A tyrosine on a helix of the target, a MafI family immunity protein from an unclassified Streptomyces, lay at the centre of the site, with a phenylalanine beside it and charged side chains around them. The binder was a 90-residue minibinder. Every structure and outcome described here was computed, and none was measured in a laboratory.

Target sequence: MAGTPEALLYATARDIGRRRAEEGGPVGSMASVLRSLENDEAEAALDDLAHMIEYFRIPVHPAEYDRLVAVATALDSLDVLLEIGVDRFVDHRRPASGPAATLDPDARVKD

Starting binder sequence: PSEEELKEIEYFYNIFLKLRKLKDEEVDILENIIKEYANVDLKKLKKVAHMIKMVKYFDDEEIIEMIKNMDEEDKRIVNIYEKLYKELIQ

Computed backbone of the complex, before any changes:
Amino acid sequence: MAGTPEALLYATARDIGRRRAEEGGPVGSMASVLRSLENDEAEAALDDLAHMIEYFRIPVHPAEYDRLVAVATALDSLDVLLEIGVDRFVDHRRPASGPAATLDPDARVKD
Amino acid sequence: PSEEELKEIEYFYNIFLKLRKLKDEEVDILENIIKEYANVDLKKLKKVAHMIKMVKYFDDEEIIEMIKNMDEEDKRIVNIYEKLYKELIQ
Repeated sequence: MAGTPEALLYATARDIGRRRAEEGGPVGSMASVLRSLENDEAEAALDDLAHMIEYFRIPVHPAEYDRLVAVATALDSLDVLLEIGVDRFVDHRRPASGPAATLDPDARVKD
Repeated sequence: PSEEELKEIEYFYNIFLKLRKLKDEEVDILENIIKEYANVDLKKLKKVAHMIKMVKYFDDEEIIEMIKNMDEEDKRIVNIYEKLYKELIQ
């Protein structure tokens, strides 16, 4: 099951929703996306997820965006991601970023 | 949030409570009217039409967060929808 676009979309939406819940945000709309996937409406679920990322300005990890691109490509729906401009919300910082998350020894050497 | 921000949130929240009563096809009909007769950003119009269709599935916290993230063009389009709702659906 892990190889289907539906499974990949489900896992990605769940990861985004879980991170959002950890930050104290509401998650009801993410449950709606997951419900759409259970009803085999993958194209609608992708459209809804992309719009929710826009409405709530939800940061997504680059890997999550790559998965959304892969899903959208498999569903022949890449135009949905591009039209909404989901790439604007890609967070290129490391997960849980911030000064403490920088473990590179070179980050301690500042000017 | 400021008192001004809370009043604005309440204003738009009440508008979305009205607009969520629209069926999806009614949202589409109004979208087409706005597209033809109003000078709005068409990408933002598509966004707002989708917001109206989806808000019936959102809880109150989600509606409020969505409103906080609307820009001025989003707000303008929502006001146009409410005006048309009052004039054409009443």

In the starting model, the binder's Lys47, His50, Met51, Phe58 and Met66 surrounded that tyrosine, the target's Tyr55. Most contacts came from binder helices 3 and 4 and the loop between them. Each design below changed the binder and was compared with the parent, the best design up to that point.

## Design 1: positions 61 and 65

E61M+E65K was predicted to reduce affinity. In helix 4 of the parent, Glu61 grazed the target's Pro26, while Glu65 formed a salt bridge with its Arg20 and rested against its Phe56. The variant could not be placed reliably. Lysine facing arginine may have turned attraction into repulsion, although the methionine could also have contributed.

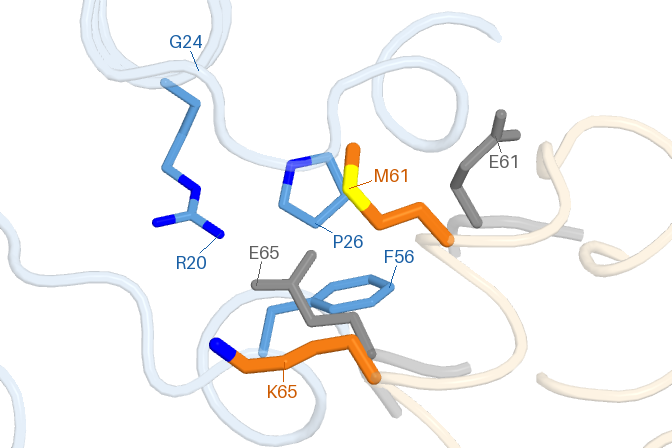
E65K and E61M near Arg20, Pro26 and Phe56, with old side chains in gray, new ones in orange and target residues in blue. In every panel, a dashed line is a polar contact in that particular model; the text goes by what most predictions agree on, which may be fewer bonds.

## Design 2: positions 50 and 65

H50E+E65V appeared detrimental to predicted binding. His50, in helix 3, had hydrogen-bonded to the target's Asp48 and Tyr55, and the variant had no dependable placement. Glutamate would bring negative charge to an acidic patch, and valine could not pair with the target's Arg20, so either swap could have been responsible.

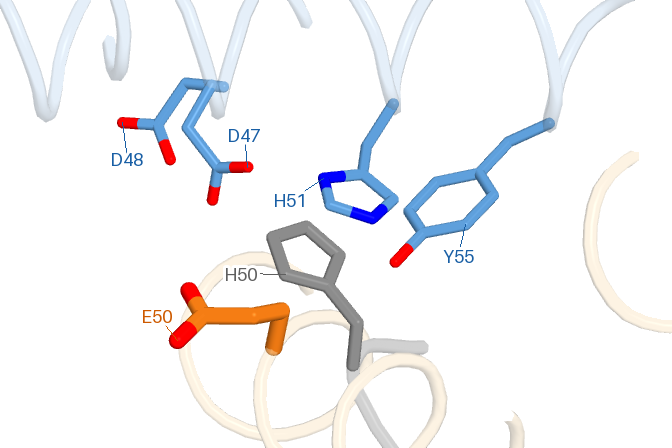
H50E beside the target's Asp47, Asp48, His51 and Tyr55.

## Design 3: positions 23 and 57

With K23S+Y57K, modelled engagement of the target intensified greatly. Loop position 23 stayed clear of the target. In helix 3, Tyr57 had made no lasting contact, but Lys57 formed a salt bridge with the target's Asp48. The binder's Met54 gained contact with Tyr55, while its His50 gave up a hydrogen bond to Asp48 and its packing against Tyr55. The new charge pair was the likeliest explanation, though it was not tested alone. Both swaps were kept.

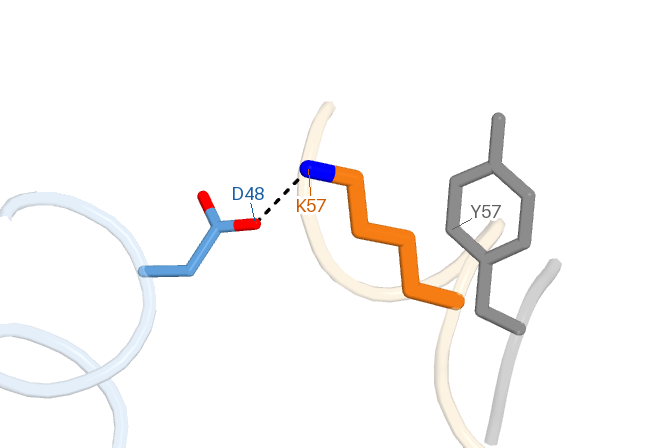
Y57K beside the target's Asp48.

## Design 4: positions 31 and 38

The predicted affinity of E31K+A38P rose above the parent's. Neither position 31, in helix 2, nor position 38, in a loop, held any contact with the target before or after, so the contacts did not explain the gain. This design became the parent.

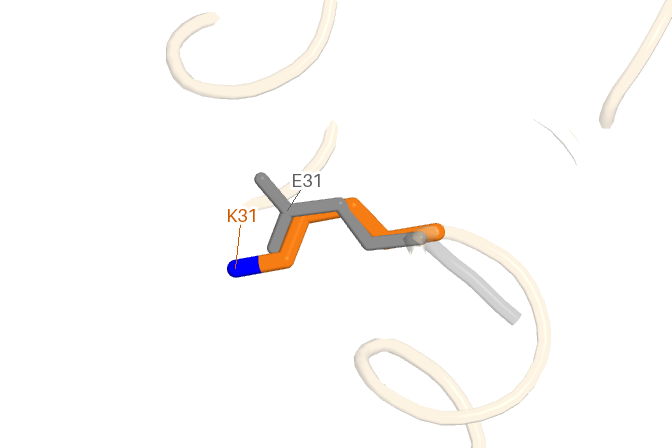
E31K, with no target residue near enough to draw.

## Design 5: positions 74 and 78

Compared with the parent, the binder carrying D74E+V78A showed a large gain in computed affinity. Both helix 5 positions remained off the interface, yet the binder's Lys47 gained a salt bridge with the target's Glu54. Glutamate and alanine generally suit helices better than aspartate and valine, so a steadier scaffold may have helped indirectly. Both swaps were carried forward.

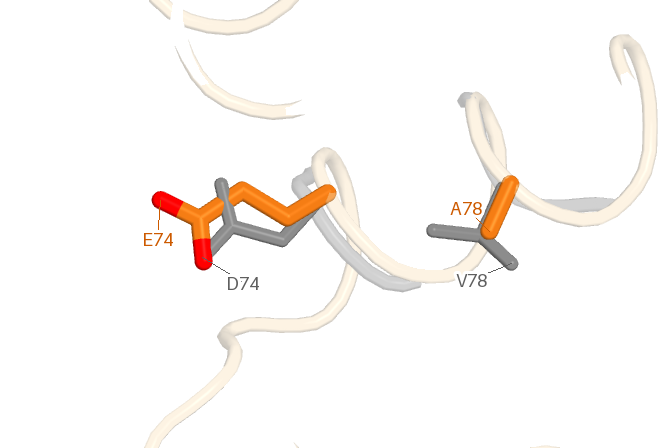
D74E and V78A, with no target residue within drawing range.

## Design 6: positions 58 and 66

Carrying F58H+M66E, the binder formed a far weaker predicted interaction than the parent. Phe58, in the connecting loop, had nestled among the target's Ser29, Met52, Tyr55 and Phe56, and Met66 in helix 4 had leaned on Tyr55. No convincing complex emerged. Both swaps put polar groups against a largely nonpolar surface, where shedding water would probably be costly.

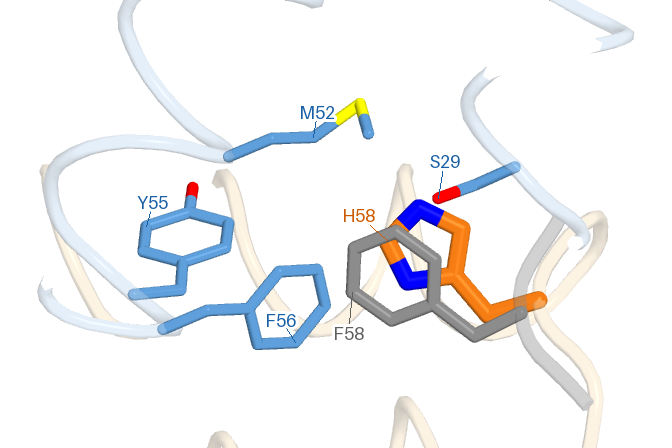
F58H, laid onto the parent's pose, among the target's Ser29, Met52, Tyr55 and Phe56.

## Design 7: positions 43 and 62

K43R+E62W was predicted to reduce affinity sharply. Lys43, in helix 3, had only brushed the target's Glu83. Glu62, in helix 4, had lain against the target's Pro26 and Phe56 and hydrogen-bonded to the backbone of Gly28 and Ser29 and to the Ser29 side chain. The variant's position was uncertain. Tryptophan probably could not replace a carboxylate accepting hydrogen bonds at the start of a target helix.

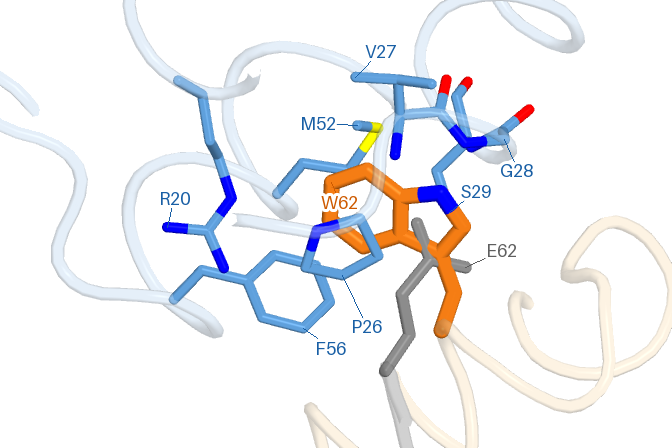
E62W near the target's Pro26, Gly28, Ser29 and Phe56.

## Design 8: positions 50 and 57

H50F+K57N appeared highly detrimental to modelled binding, and no reliable arrangement was found. In this parent, His50 hydrogen-bonded to the target's Asp47 and His51, and Lys57 paired with its Asp48. Phenylalanine offered a ring without hydrogen-bonding groups and asparagine carried no charge, so the acidic patch presumably lost its partners.

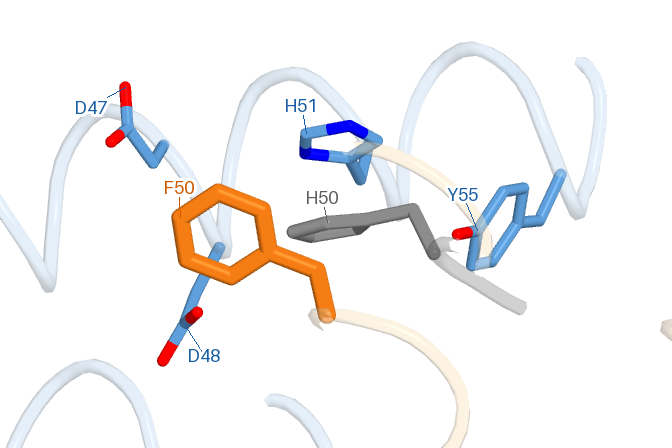
H50F beside the target's Asp47, Asp48, His51 and Tyr55.

## Design 9: positions 57 and 59

Predicted engagement by the K57H+D59E variant waned. His57 lost the salt bridge to the target's Asp48 and merely skimmed Ser29. In the loop, Asp59 had hardly reached the target's Pro26 and Gly28, whereas the longer Glu59 hydrogen-bonded to the Gly28 backbone. The binder's Phe58 lost contact with Met52, and its Glu62 no longer packed against Gly28. The new bond apparently did not repay these losses.

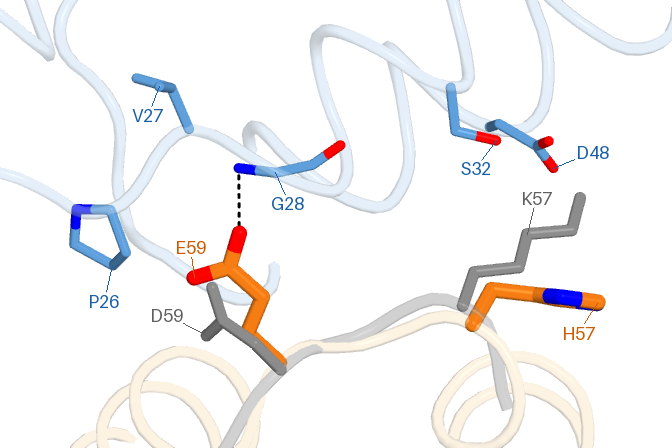
D59E and K57H near the target's Pro26, Gly28, Ser32 and Asp48.

## Design 10: positions 57 and 65

The computed affinity of K57L+E65S sank far below the parent's. Leu57 settled against the target's Ser32 instead of pairing with Asp48, and Ser65 still touched its Phe56 but no longer bridged to Arg20. Both positions stayed in contact, suggesting that packing was a poor substitute for complementary charge.

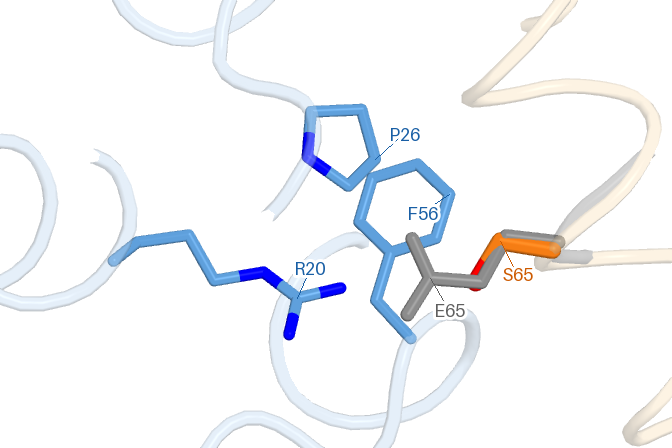
E65S near the target's Arg20, Pro26 and Phe56.

## Design 11: positions 59 and 69

Relative to the parent, D59W+N69D showed a large loss of predicted affinity. Asn69, in helix 4, had hydrogen-bonded to the backbone of the target's Tyr55 and, through its own backbone, to Arg57. The variant had no trustworthy placement. Aspartate lacks asparagine's hydrogen-bond donor, and tryptophan may have crowded the target's Pro26 and Gly28, but their effects could not be separated.

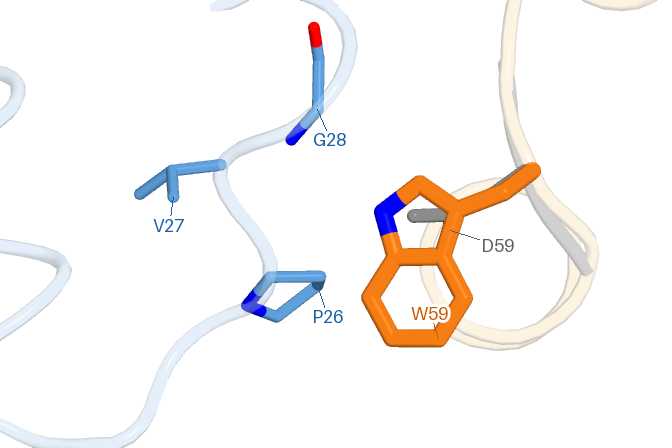
D59W, laid onto the parent's pose, near the target's Pro26, Val27 and Gly28.

## Design 12: positions 32 and 57

With N32E+K57H, the modelled interaction was much weaker than the parent's. Position 32, in binder helix 2, stayed away from the target. His57 lay against the target's Ser32, with no bridge to Asp48, and the binder's Asn69 gained a hydrogen bond to Arg57. Histidine, shorter than lysine and mostly neutral, seemed a poor partner for the aspartate.

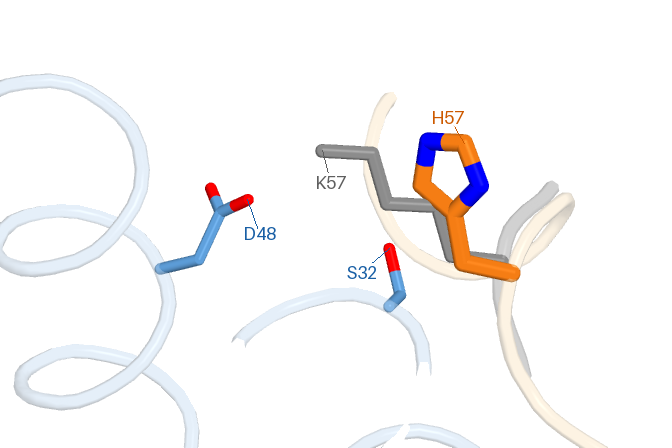
K57H near the target's Ser32 and Asp48.

## Design 13: positions 62 and 69

E62D+N69K was predicted to lower affinity greatly. The shorter Asp62 kept a hydrogen bond to the target's Ser29 backbone but lost Pro26, Gly28 and Phe56. Lys69 touched Phe56 and retained the backbone link to Arg57, but lost the bond to Tyr55. The binder's Glu65 picked up Pro26, while the Lys47 bridge to Glu54 and the Met66 contact with Tyr55 disappeared. Keeping the charge at position 62 without the reach was apparently not enough in this pairing.

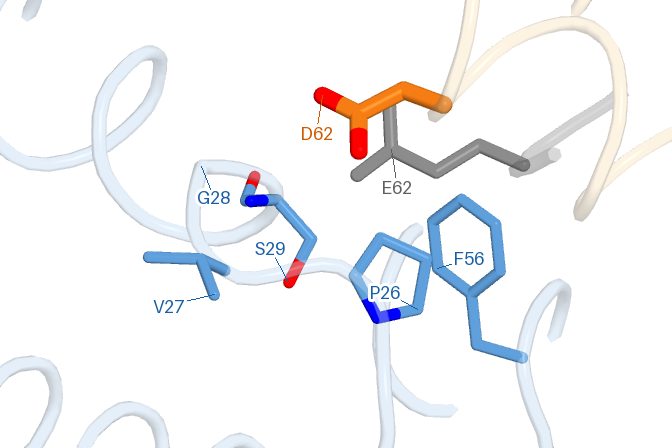
E62D near the target's Pro26, Gly28, Ser29 and Phe56.

## Design 14: positions 58 and 69

F58W+N69Q appeared very harmful to computed binding, and the complex could not be modelled with confidence. Both swaps kept the chemical class but added size. Tryptophan may have overfilled the space by the target's Met52 and Phe56, or glutamine may have overshot its Tyr55 backbone.

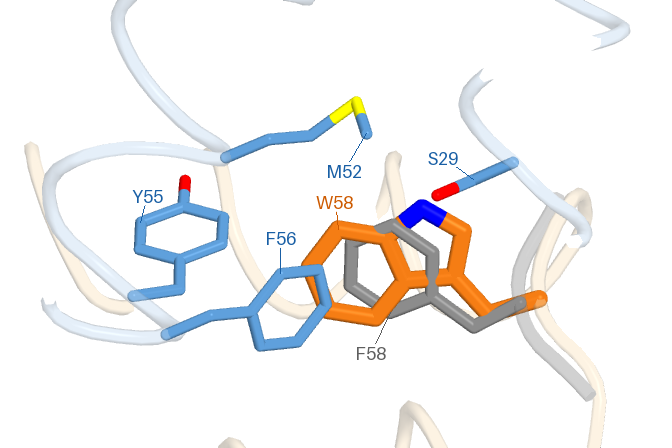
F58W, laid onto the parent's pose, among the target's Ser29, Met52, Tyr55 and Phe56.

## Design 15: positions 43 and 62

Modelled engagement by K43I+E62K waned steeply. Ile43, like the lysine, scarcely met the target's Glu83. Lys62 lay against Val27 and Phe56 without glutamate's hydrogen bonds to Gly28 and Ser29. Nearby, the binder's Phe58 lost Ser29, Glu61 lost Pro26 and Glu65 lost its bridge to Arg20. Reversing the charge at position 62 probably unsettled this whole edge.

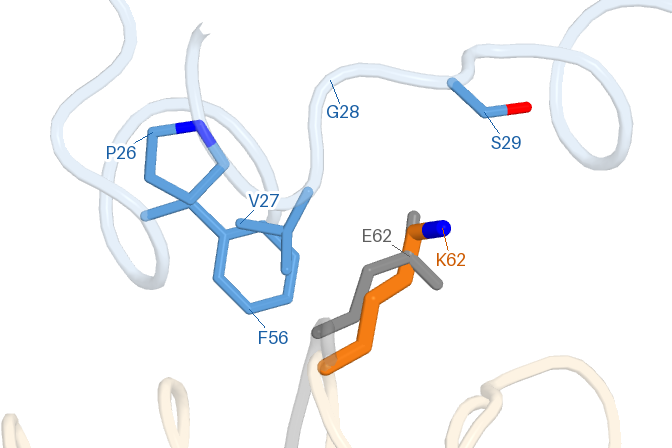
E62K near the target's Val27, Gly28, Ser29 and Phe56.

## Design 16: positions 54 and 65

The predicted affinity of M54R+E65K fell well below the parent's. In helix 3, Arg54 gained a salt bridge to the target's Asp48 but gave up methionine's contact with Tyr55, which the binder's Met66 also lost. Lys65 kept Phe56 but could not pair with Arg20. Another cation at Asp48 seemingly did not offset these losses.

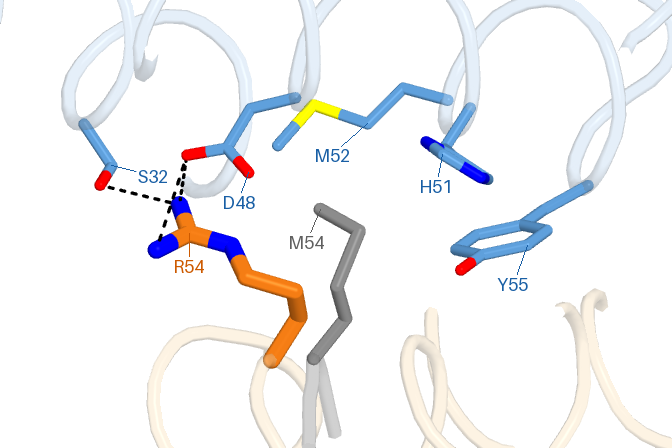
M54R near the target's Asp48, His51, Met52 and Tyr55.

## Design 17: positions 46 and 51

Against the parent, K46P+M51L showed a severe loss of computed affinity. Pro46 abandoned lysine's salt bridge with the target's Glu83. Leu51 still touched Tyr55 but lacked the backbone hydrogen bond that Met51 had made. The binder's Lys47 no longer packed against Glu54 or Tyr55, and its Phe58 also left Tyr55. Proline may have distorted helix 3, which bore both swaps.

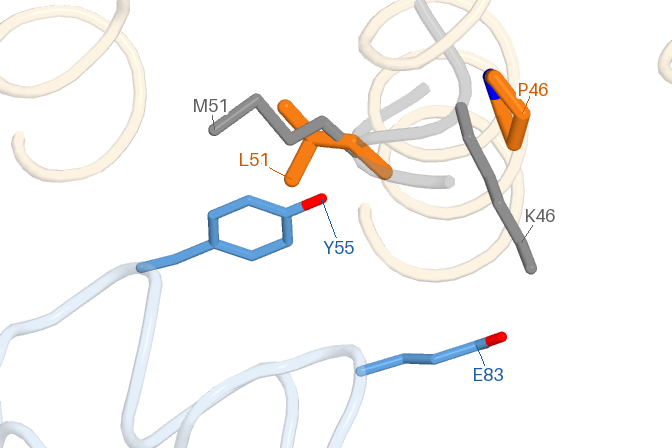
M51L and K46P near the target's Tyr55 and Glu83.

## Design 18: positions 32 and 57

Carrying N32E+K57N, the binder made a far weaker predicted interaction than the parent. Glu32 was again out of contact, and Asn57 only flanked the target's Ser29 and Ser32, without the bridge to Asp48. Every replacement of Lys57 had fared worse, which pointed to that charge pair, although each came with a second swap.

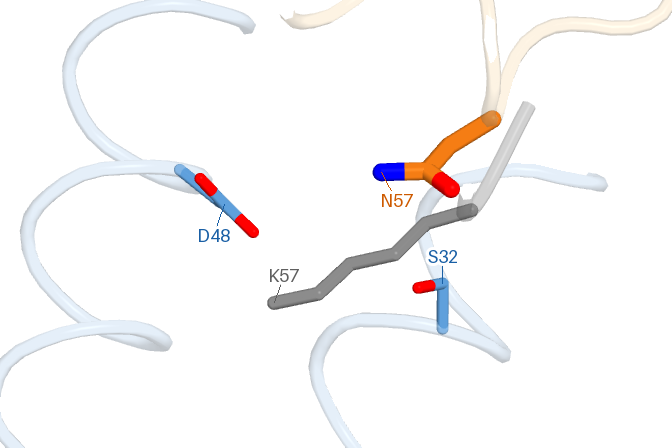
K57N near the target's Ser32 and Asp48.

## The resulting binder

Design 5 was the best overall, combining K23S+E31K+A38P+Y57K+D74E+V78A. Its interface was modelled with confidence, and its predicted binding far exceeded that of the start.

Final binder sequence: PSEEELKEIEYFYNIFLKLRKLSDEEVDILKNIIKEYPNVDLKKLKKVAHMIKMVKKFDDEEIIEMIKNMDEEEKRIANIYEKLYKELIQ

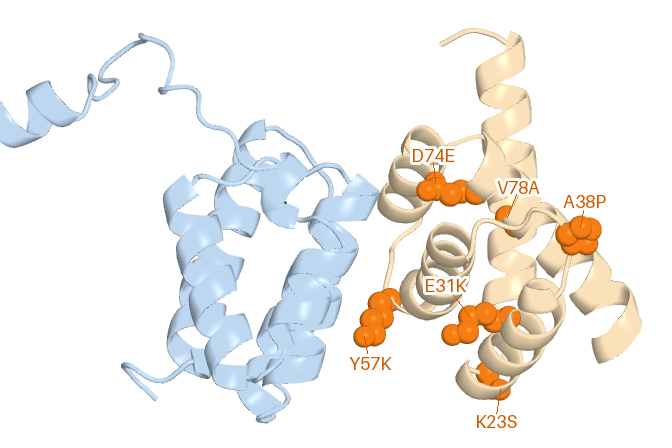
The final complex, with the target in pale blue, the binder in pale orange and side chains that differ from the start as orange spheres.

## What the target asked of a binder

Because swaps came in pairs, preferences at single positions remained inferences. The predictions favored nonpolar cover for the target's Tyr55 from the binder's Met51, Met54, Phe58 and Met66, with Phe58 also reaching Met52 and Phe56. Around this core they favored complementary charges: binder Lys46, Lys47, Lys57 and Glu65 facing target Glu83, Glu54, Asp48 and Arg20, respectively.

They also favored well-fitted hydrogen bonders: binder His50 for target Asp47 and His51, a full-length glutamate at 62 for Gly28 and Ser29, and Asn69 for the Tyr55 backbone. Helix-friendly residues away from the interface, at binder positions 74 and 78, accompanied a large predicted gain.

The predictions argued against removing or reversing the paired charges, putting polar groups in the core, placing proline in helix 3, or changing side-chain size at binder positions 58, 62 and 69, even within the same chemical class.